The nanobody covered a surface of the bacterial copper chaperone PCu(A)C made largely of strands, where methionine and isoleucine side chains lay alongside small residues, an arginine and several loops.

Target sequence: MKRLSFFLIFFSLIASGNANAHIEVSNSWARLIPNGMGALFLEIQNSHSEPDILIKASSPNAKSVMIHKTERKNNITSMQHLMKGINIPANGNISLKPGSYHIMLSGLDKSLELGDKIEVTLEFNKNKSITVQPVLKIKPPIYN

Starting nanobody: EVQLVESGGGLVQAGGSLRLSCVASGILVESLFMAWYRQPPGNERDWVATIYGGKINYADSVKGRFTVSRDNAKNTLYLQMNSLEPEDTATYYCWDLFVDIWGQGTLVTVSS

The two are predicted to dock like this:
């Protein structure tokens, strides 16, 4: 008769390894402008079932970092500073691209050149901050 | 649709002056980041000047000789070029950062 003690079933179970829903940032790049300005573009994906907000951004390479939106109103295009940040929809995405949202960098270090990387930290209302290292591209940017 | 149209280029003798215009449609020059660039024959485009938020910055090579201004009622950006030198020979372009649109350019030729 075998007695089985068994038991260390730990593998429990659980592992259901599921990835938790989260914010992901990808495809970051920045346009360098010779007067110490830059424009940062990127993609934000929100896999949470709850919305979030990109509330601000910061960089040790810049004196000021602002979130802007390009708007069209009455067929006129203009720029608006978004003091309340960008709403990131639940199970959705937001693209920061020319003609849409962007992050304006001012007072960039004068030693920065095309091909250099800068550091930008994105702060969210509910999720942890995310840091990206966009490469500075040539002036003017080439888009397709 | 957004368009930028440069004009005012031509042939001028060294030491002369010329005023370039950039007429915008579908975008307000007063509220955006605008710039002048130039492309000398056989070379890449070089930055000339920018205007944003009432601040104007110039490349060192043109500072003191070139002046940017705008007329918001005509939705037009200007580049006044004085004391022109042969090295200023180029096609001049206006550009808007946020919609990333260039005009077709206007040729300036400075002869000795």
């Amino acid at each position: 008769m075998k007695r089985l003690s068994f038991f260390l079933i730990f593998f429990s179970l659980i592992a259901s390894g599921n990835a938790n829903a989260h914010i992901e940032v990808s495809n970051s790049w920045a346009r360098l402008i010779p007067n110490g300005m830059g424009a940062l573009f990127l993609e934000i994906q929100n896999s949470h079932s709850e919305p979030d907000i990109l509330i601000k951004a910061s960089s040790p390479n810049a004196k000021s970092v602002m979130i802007h939106k390009t708007e069209r109103k009455n067929n006129i295009t203009s720029m608006q500073h978004l003091m309340k940040g960008i709403n990131i929809p639940a199970n959705g995405n937001i693209s920061l691209k020319p003609g849409s949202y962007h992050i304006m960098l001012s007072g960039l270090d004068k030693s920065l050149e095309l091909g250099d990387k800068i550091e930008v930290t994105l702060e969210f209302n509910k999720n942890k901050s995310i840091t990206v290292q966009p490469v500075l591209k040539i002036k003017p940017p080439i888009y397709n | 649709e957004v368009q930028l149209v440069e004009s005012g280029g031509g042939l001028v003798q060294a030491g002369g002056s010329l005023r370039l215009s950039c007429v915008a449609s579908g975008i307000l020059v007063e509220s955006l980041f605008m710039a002048w660039y130039r492309q000398p024959p056989g070379n890449e485009r070089d930055w000339v000047a920018t205007i944003y938020g009432g601040k104007i910055n110039y490349a060192d090579s043109v500072k003191g000789r070139f002046t940017v201004s705008r007329d918001n009622a005509k939705n037009t950006l200007y580049l006044q070029m004085n004391s022109l030198e042969p090295e200023d020979t180029a096609t001049y372009y206006c550009w808007d950062l946020f919609v990333d649109i260039w005009g077709q350019g206007t040729l300036v030729t400075v002869s000795s």

Residues were numbered sequentially along each chain, without an antibody scheme. At the start, the binder's first complementarity-determining region (CDR1) lay along target Ile76 to Met79 and reached Ile33 and Met37. CDR2 met target Asn35, Met37 and Met79, while CDR3 spanned a patch including target Arg31, His102 and Met104. All structures and outcomes were computed predictions, not measurements. Each candidate was made from the best design so far and compared with it.

## Candidate 1: positions 31 and 32

In CDR1, Ser31 was changed to Glu and Leu32 to Phe. The serine had grazed target Thr77, Ser78 and Met79, and the leucine had rested on the latter two. Predicted affinity improved, and both substitutions were kept.

Phe32 lay against target Thr77 and Ser78, whereas Glu31 only brushed Met79. Binder Leu97 gained contact with target Ala39 but lost its backbone hydrogen bond to Arg31. The broad ring may have covered the strand better, although neither substitution was tested alone.

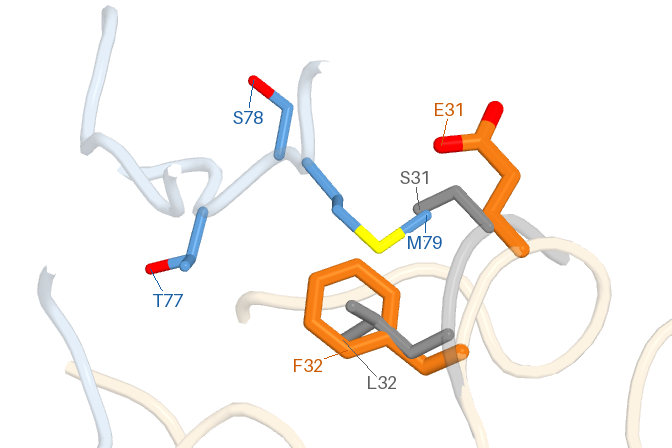
Leu32 to Phe and Ser31 to Glu beside target Thr77, Ser78 and Met79, with old side chains gray, new ones orange and target residues blue. These views use one predicted model apiece and draw its polar contacts as dashes; the text goes by what most predictions agree on, which may be fewer bonds.

## Candidate 2: position 99

Val99 to Arg replaced a CDR3 residue in marginal contact with target Thr77, Pro98 and Gly99. Of the two designs, the best so far was predicted to be much the better binder. The variant could not be placed reliably, so poor accommodation of a long, charged side chain remained only a plausible explanation.

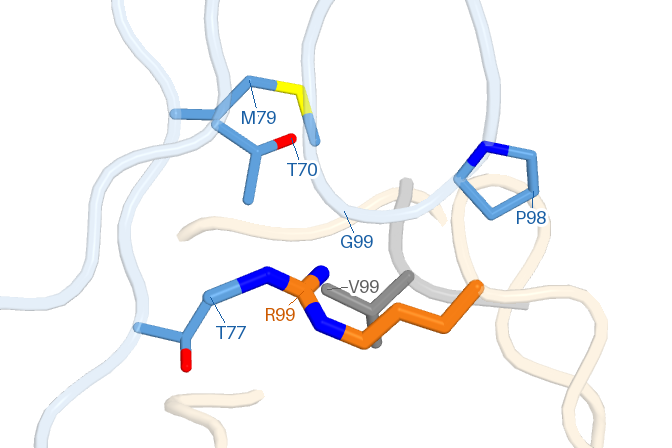
Val99 to Arg near target Thr77, Pro98 and Gly99.

## Candidate 3: positions 98 and 100

Phe98 to His was combined with Asp100 to Asn in CDR3. The phenylalanine had contacted target Met79, His102 and Met104 and shared a backbone hydrogen bond with Gly99. The aspartate had formed a salt bridge with target Arg31 and touched Pro98. The prediction marked this as probably a worse binder, and it was dropped.

No dependable pose emerged. A more polar ring, the loss of the charge pair, or both could have been responsible.

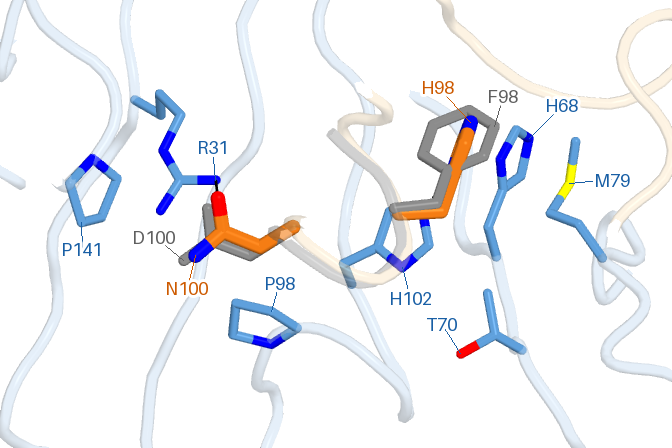
Phe98 to His and Asp100 to Asn near target Arg31, Met79 and His102.

## Candidate 4: positions 26 and 95

Gly26 to Ser in CDR1 accompanied Trp95 to Phe in CDR3. The glycine had been hydrogen bonded, backbone to backbone, with target Thr77, and the tryptophan had lain on target Arg31 and Ile33. Modelled engagement with the target likely weakened, and neither change was retained. The variant's placement was uncertain, but reduced backbone freedom or a smaller aromatic surface might have mattered.

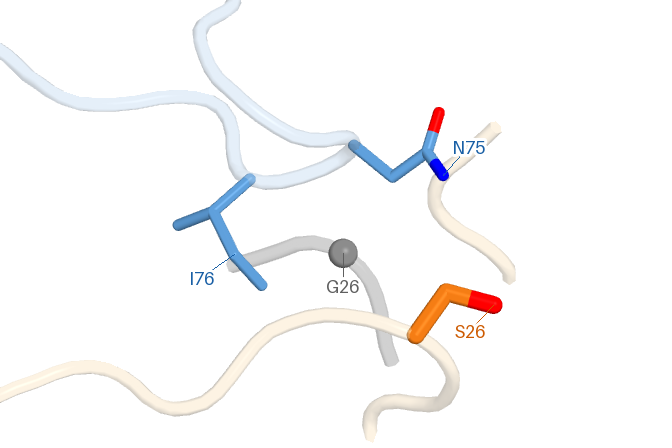
Gly26 to Ser near target Asn75 and Ile76, with the variant laid onto the earlier design's pose.

## Candidate 5: positions 57 and 99

Asn57 to Asp altered a CDR2 residue that touched target Asn35, while Val99 to Ile enlarged the side chain skimming target Thr77, Pro98 and Gly99. Computed affinity rose, and both substitutions were carried forward.

Asp57 added a hydrogen bond to target Asn35, and Ile99 settled against target Thr77. A charged hydrogen bond acceptor and a slightly longer nonpolar side chain could each have contributed.

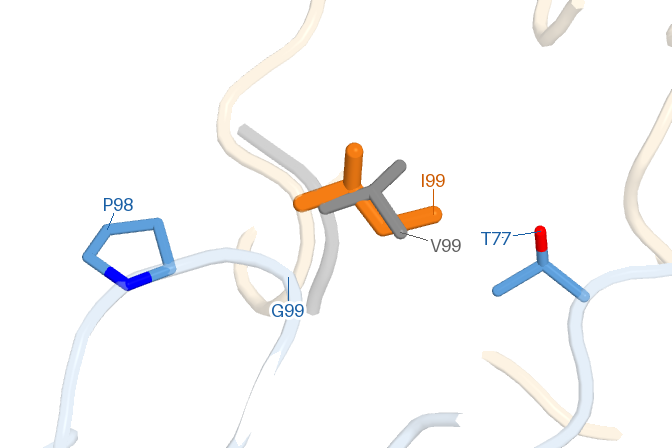
Val99 to Ile beside target Thr77, Pro98 and Gly99.

## Candidate 6: positions 26 and 97

Gly26 to Thr was paired with Leu97 to Asp. The glycine had bonded to the backbone of target Thr77, and the CDR3 leucine had sat against target Arg31, Ile33 and Ala39. Between this variant and the best design so far, predicted binding strongly favored the latter.

The new contacts could not be established. Placing a carboxylate against a partly nonpolar patch was probably costly despite the nearby arginine, though the threonine may also have done harm.

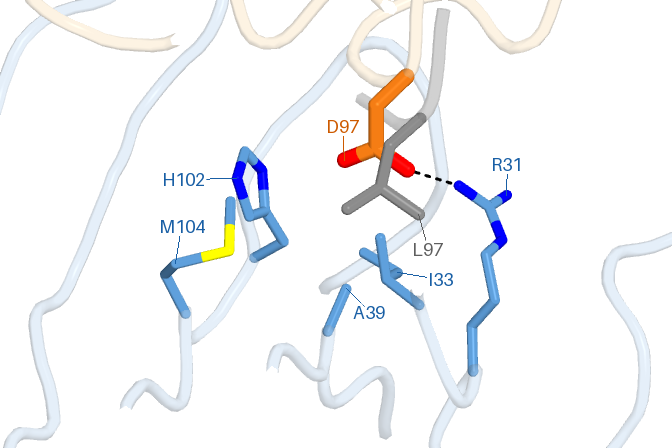
Leu97 to Asp near target Arg31, Ile33 and Ala39.

## Candidate 7: position 33

Phe33 to Val shortened a CDR1 side chain that had rested on target Ile33 and Met37. The result was computed to be probably a much better binder, and it became the best design so far.

Val33 scarcely reached either residue. However, binder Thr50 now lay against target Ile33 and Asn35, and binder Leu97 reached target Gly38. Thr50 gave up its hydrogen bond to Asn35, and binder Tyr52 lost contact with target Met79. Removing the bulky ring apparently allowed neighboring residues to seat more closely.

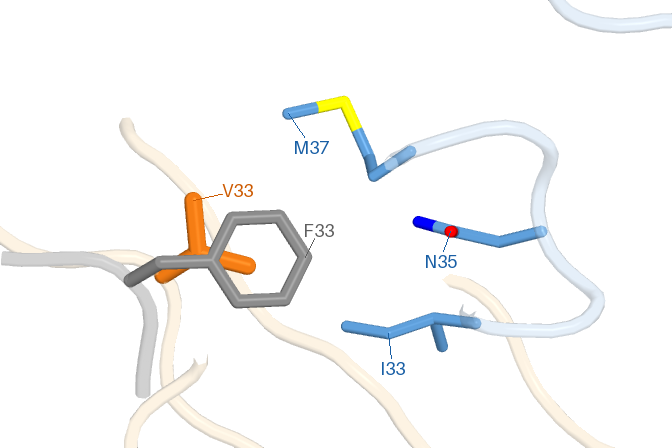
Phe33 to Val beside target Ile33, Asn35 and Met37.

## Candidate 8: positions 28 and 55

Leu28 to Ile in CDR1 came with Lys55 to Arg in CDR2. The leucine had grazed target Ile76 and Thr77, and the lysine had no consistent partner. Predicted engagement remained about steady, so the pair was not adopted.

Ile28 pressed on target Ile76, while binder Arg55 and Glu31 formed hydrogen bonds to the backbones of target Asn35 and Met79, respectively. These added contacts brought no evident benefit.

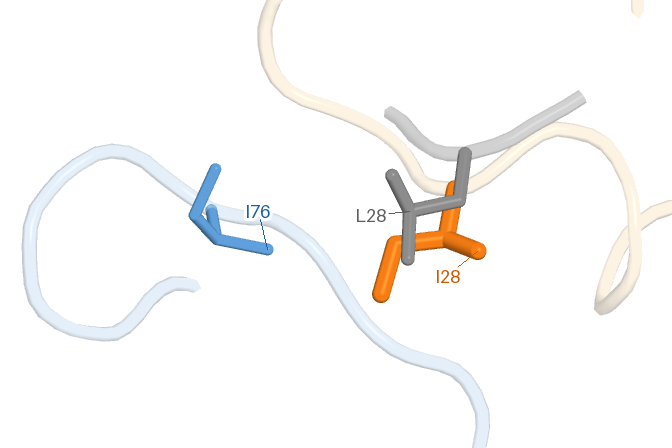
Leu28 to Ile beside target Ile76.

## Candidate 9: position 33

Val33 to Leu lengthened the CDR1 side chain that only just reached target Ile33 and Met37. Predicted affinity worsened, and valine stayed.

Leu33 made fuller contact with both residues, and binder Tyr52 regained target Met79. Yet binder Thr50 no longer rested on target Ile33 and Asn35, nor Leu97 on target Gly38. This partial return to the phenylalanine arrangement supported the inference that bulk here held the neighbors away.

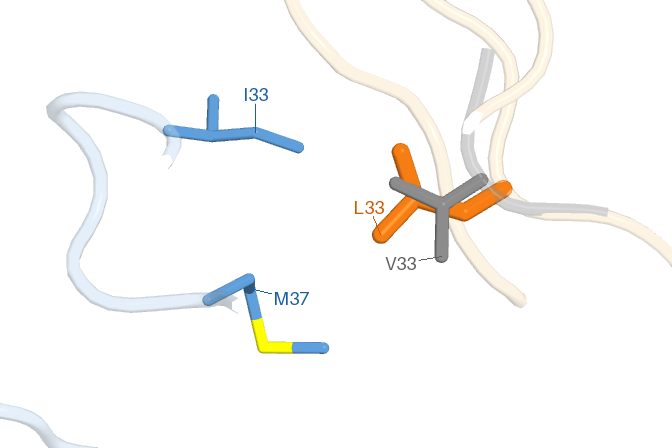
Val33 to Leu beside target Ile33 and Met37.

## Candidate 10: positions 27 and 97

Ile27 to Leu in CDR1 was combined with Leu97 to Phe. Ile27 had leaned on target Thr77, while Leu97 had contacted target Arg31, Ile33, Gly38 and Ala39, with a backbone hydrogen bond to Arg31. Of the two designs, the best so far remained the better predicted binder.

Leu27 barely reached the threonine. Phe97 preserved the leucine's contacts and added target Met37, but binder Thr50 lost target Ile33. Either looser CDR1 packing or crowding by the ring could have accounted for the decline.

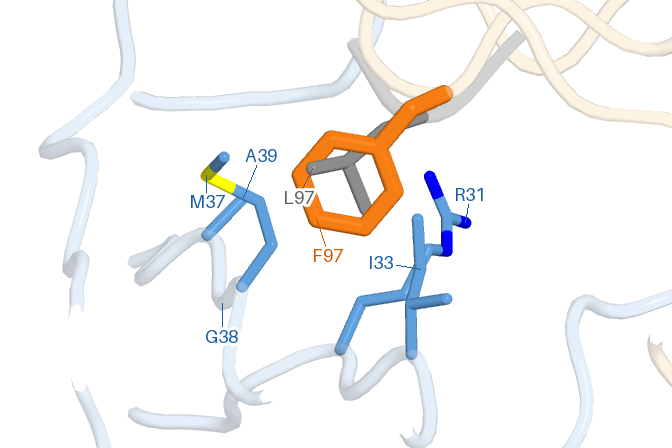
Leu97 to Phe among target Arg31, Ile33, Met37, Gly38 and Ala39.

## Candidate 11: positions 32 and 57

Phe32 to Tyr added a hydroxyl to the ring covering target Thr77, Ser78 and Met79, and Asp57 to Ile replaced the hydrogen bond partner of target Asn35. By prediction this was probably a far worse binder, and it was discarded.

Tyr32 kept the ring's contacts and bonded to the Thr77 backbone, whereas Ile57 touched Asn35 without a hydrogen bond. Losing that polar pairing, or stripping water from the hydroxyl, may have hurt, but the contacts hardly explained so large a fall.

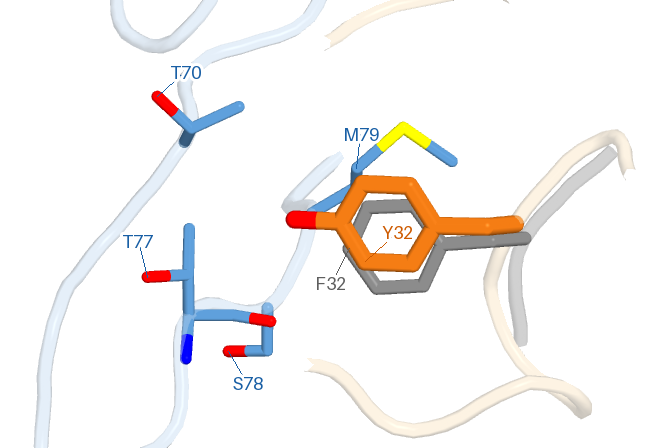
Phe32 to Tyr near target Thr77, Ser78 and Met79.

## Candidate 12: positions 97 and 99

CDR3 received Leu97 to Tyr and Ile99 to Leu. The leucine had occupied the patch of target Arg31, Ile33, Gly38 and Ala39, and the isoleucine had met target Thr77. Modelled engagement likely fell sharply, and both changes were set aside.

Tyr97 added hydrogen bonds to the backbones of target Gly38 and Ala39, and Leu99 reached target Thr70 as well as Thr77. However, binder Trp47 and Thr50 lost target Ile33, and binder Phe98 lost Ala39. The larger residue at 97 may have made its bonds at the expense of surrounding packing.

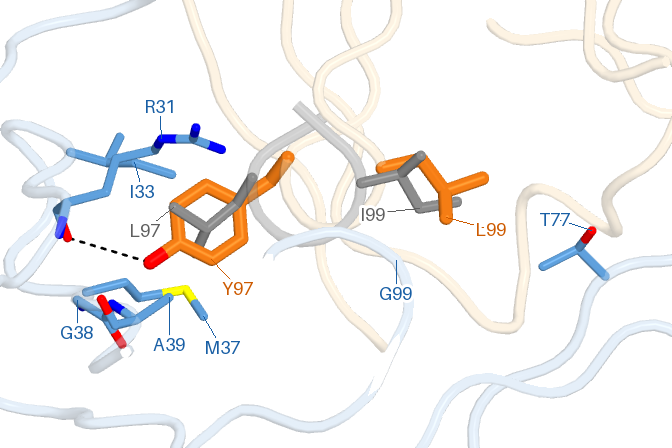
Leu97 to Tyr and Ile99 to Leu near target Ile33, Gly38, Ala39 and Thr77.

## Candidate 13: positions 26 and 52

Gly26 to Lys was paired with Tyr52 to Phe. The glycine had bonded to the backbone of target Thr77, and the CDR2 tyrosine had lain on target Met37 and Met104. Computed affinity was roughly maintained, and the best design so far stood.

Lys26 kept the backbone bond and touched target Asn75, but approached the like charge of Arg72. Phe52 retained both methionines and added target Met79. The hydroxyl seemed dispensable, although opposing effects could have cancelled.

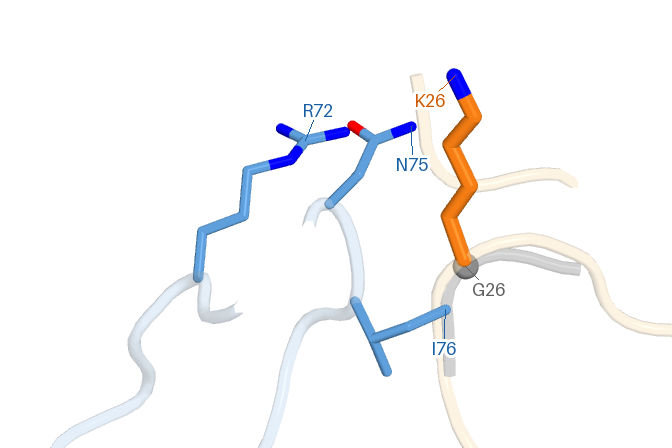
Gly26 to Lys near target Arg72, Asn75 and Ile76.

## Candidate 14: positions 28 and 53

Leu28 to Ile returned alongside Gly53 to Lys in CDR2. The leucine had lightly touched target Ile76 and Thr77, and the glycine had made no lasting contact. Neither this variant nor the best design so far was clearly the better predicted binder, so nothing was carried forward.

Ile28 again met target Ile76, and binder Glu31 bonded to the backbone of target Met79. Lys53 found no stable partner, suggesting a peripheral position.

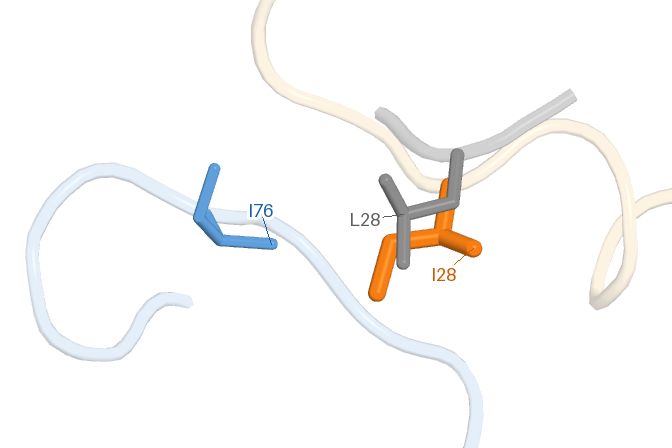
Leu28 to Ile next to target Ile76.

## Candidate 15: positions 95 and 97

Trp95 to Met and Leu97 to Phe changed CDR3 residues that shared target Arg31 and Ile33, with the leucine also covering Gly38 and Ala39. The prediction indicated a probably weaker binder, which was not kept.

Met95 only grazed Arg31, and Phe97 exchanged Gly38 and Ala39 for target Pro34. Binder Phe98 gained target Ile33, but binder Trp47 and Thr50 lost it, and Trp47 also left target Asn35. Together the substitutions appeared to unsettle the packing around that isoleucine.

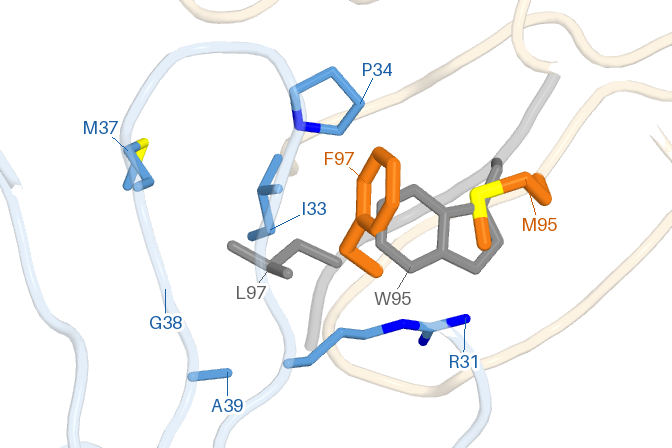
Leu97 to Phe and Trp95 to Met near target Arg31, Ile33 and Pro34.

## Candidate 16: positions 50 and 97

Thr50 to His in CDR2 accompanied Leu97 to Glu. Both original residues had contacted target Ile33, with the threonine also on Asn35 and the leucine on Arg31, Gly38 and Ala39. Engagement was expected to fade greatly, and the variant was rejected. Without a trustworthy pose, crowding by histidine and burial of the glutamate's charge remained conjectures.

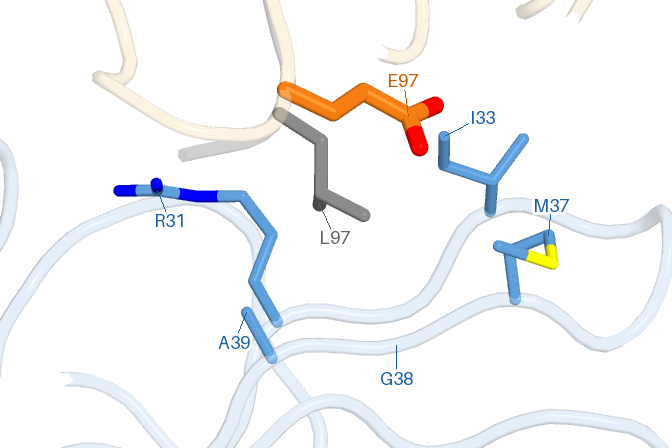
Leu97 to Glu near target Arg31, Ile33 and Ala39, with the variant laid onto the earlier design's pose.

## Candidate 17: positions 26 and 32

Gly26 to Ser was combined with Phe32 to Leu in CDR1. The glycine had supplied the backbone bond to target Thr77, and the phenylalanine had covered Thr77, Ser78 and Met79. Predicted affinity declined, and neither substitution was kept.

Ser26 preserved the bond, but Leu32 made no steady contact with the target. Loss of the ring was the likelier cause, in keeping with the first candidate, although it was not isolated.

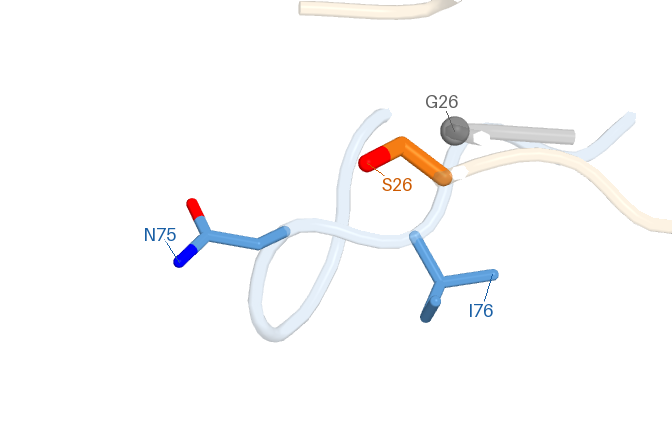
Gly26 to Ser near target Asn75 and Ile76.

## The resulting design and the target's preferences

The best design overall was candidate 7, which carried Ser31 to Glu, Leu32 to Phe, Phe33 to Val, Asn57 to Asp and Val99 to Ile. It was predicted to bind far better than the starting nanobody, and its interface was modelled with confidence.

Final sequence: EVQLVESGGGLVQAGGSLRLSCVASGILVEEFVMAWYRQPPGNERDWVATIYGGKIDYADSVKGRFTVSRDNAKNTLYLQMNSLEPEDTATYYCWDLFIDIWGQGTLVTVSS

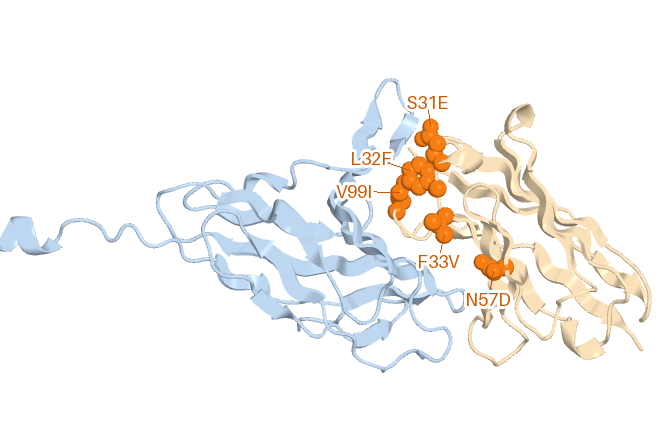
The whole final complex, with the target pale blue, the binder pale orange and side chains that differ from the start as orange spheres.

The predictions favored a largely nonpolar CDR3: Trp95 and Leu97 against target Arg31 and Ile33, Phe98 against target Ala39, Met79, His102 and Met104, and Ile99 on target Thr77. Binder Asp100 supplied the countercharge to Arg31. Around this core, they favored Phe32 over target Thr77 to Met79, an aromatic residue at binder position 52 against the methionines, and an acceptor such as Asp57 facing target Asn35. Backbone hydrogen bonds tied binder Gly26 and Phe98 to target Thr77 and Gly99, respectively.

The clearest isolated gain came from a small side chain at binder position 33, which seemingly let Thr50 join framework Trp47 on target Ile33. The predictions disfavored bulk at binder position 33 and arginine at 99. Acidic or aromatic residues at 97, smaller residues at 95, and His98 with Asn100 also fared poorly, though only paired substitutions tested them. Overall, the predictions favored side chains that left room for their neighbors to fit, and extra contacts alone did not ensure a gain.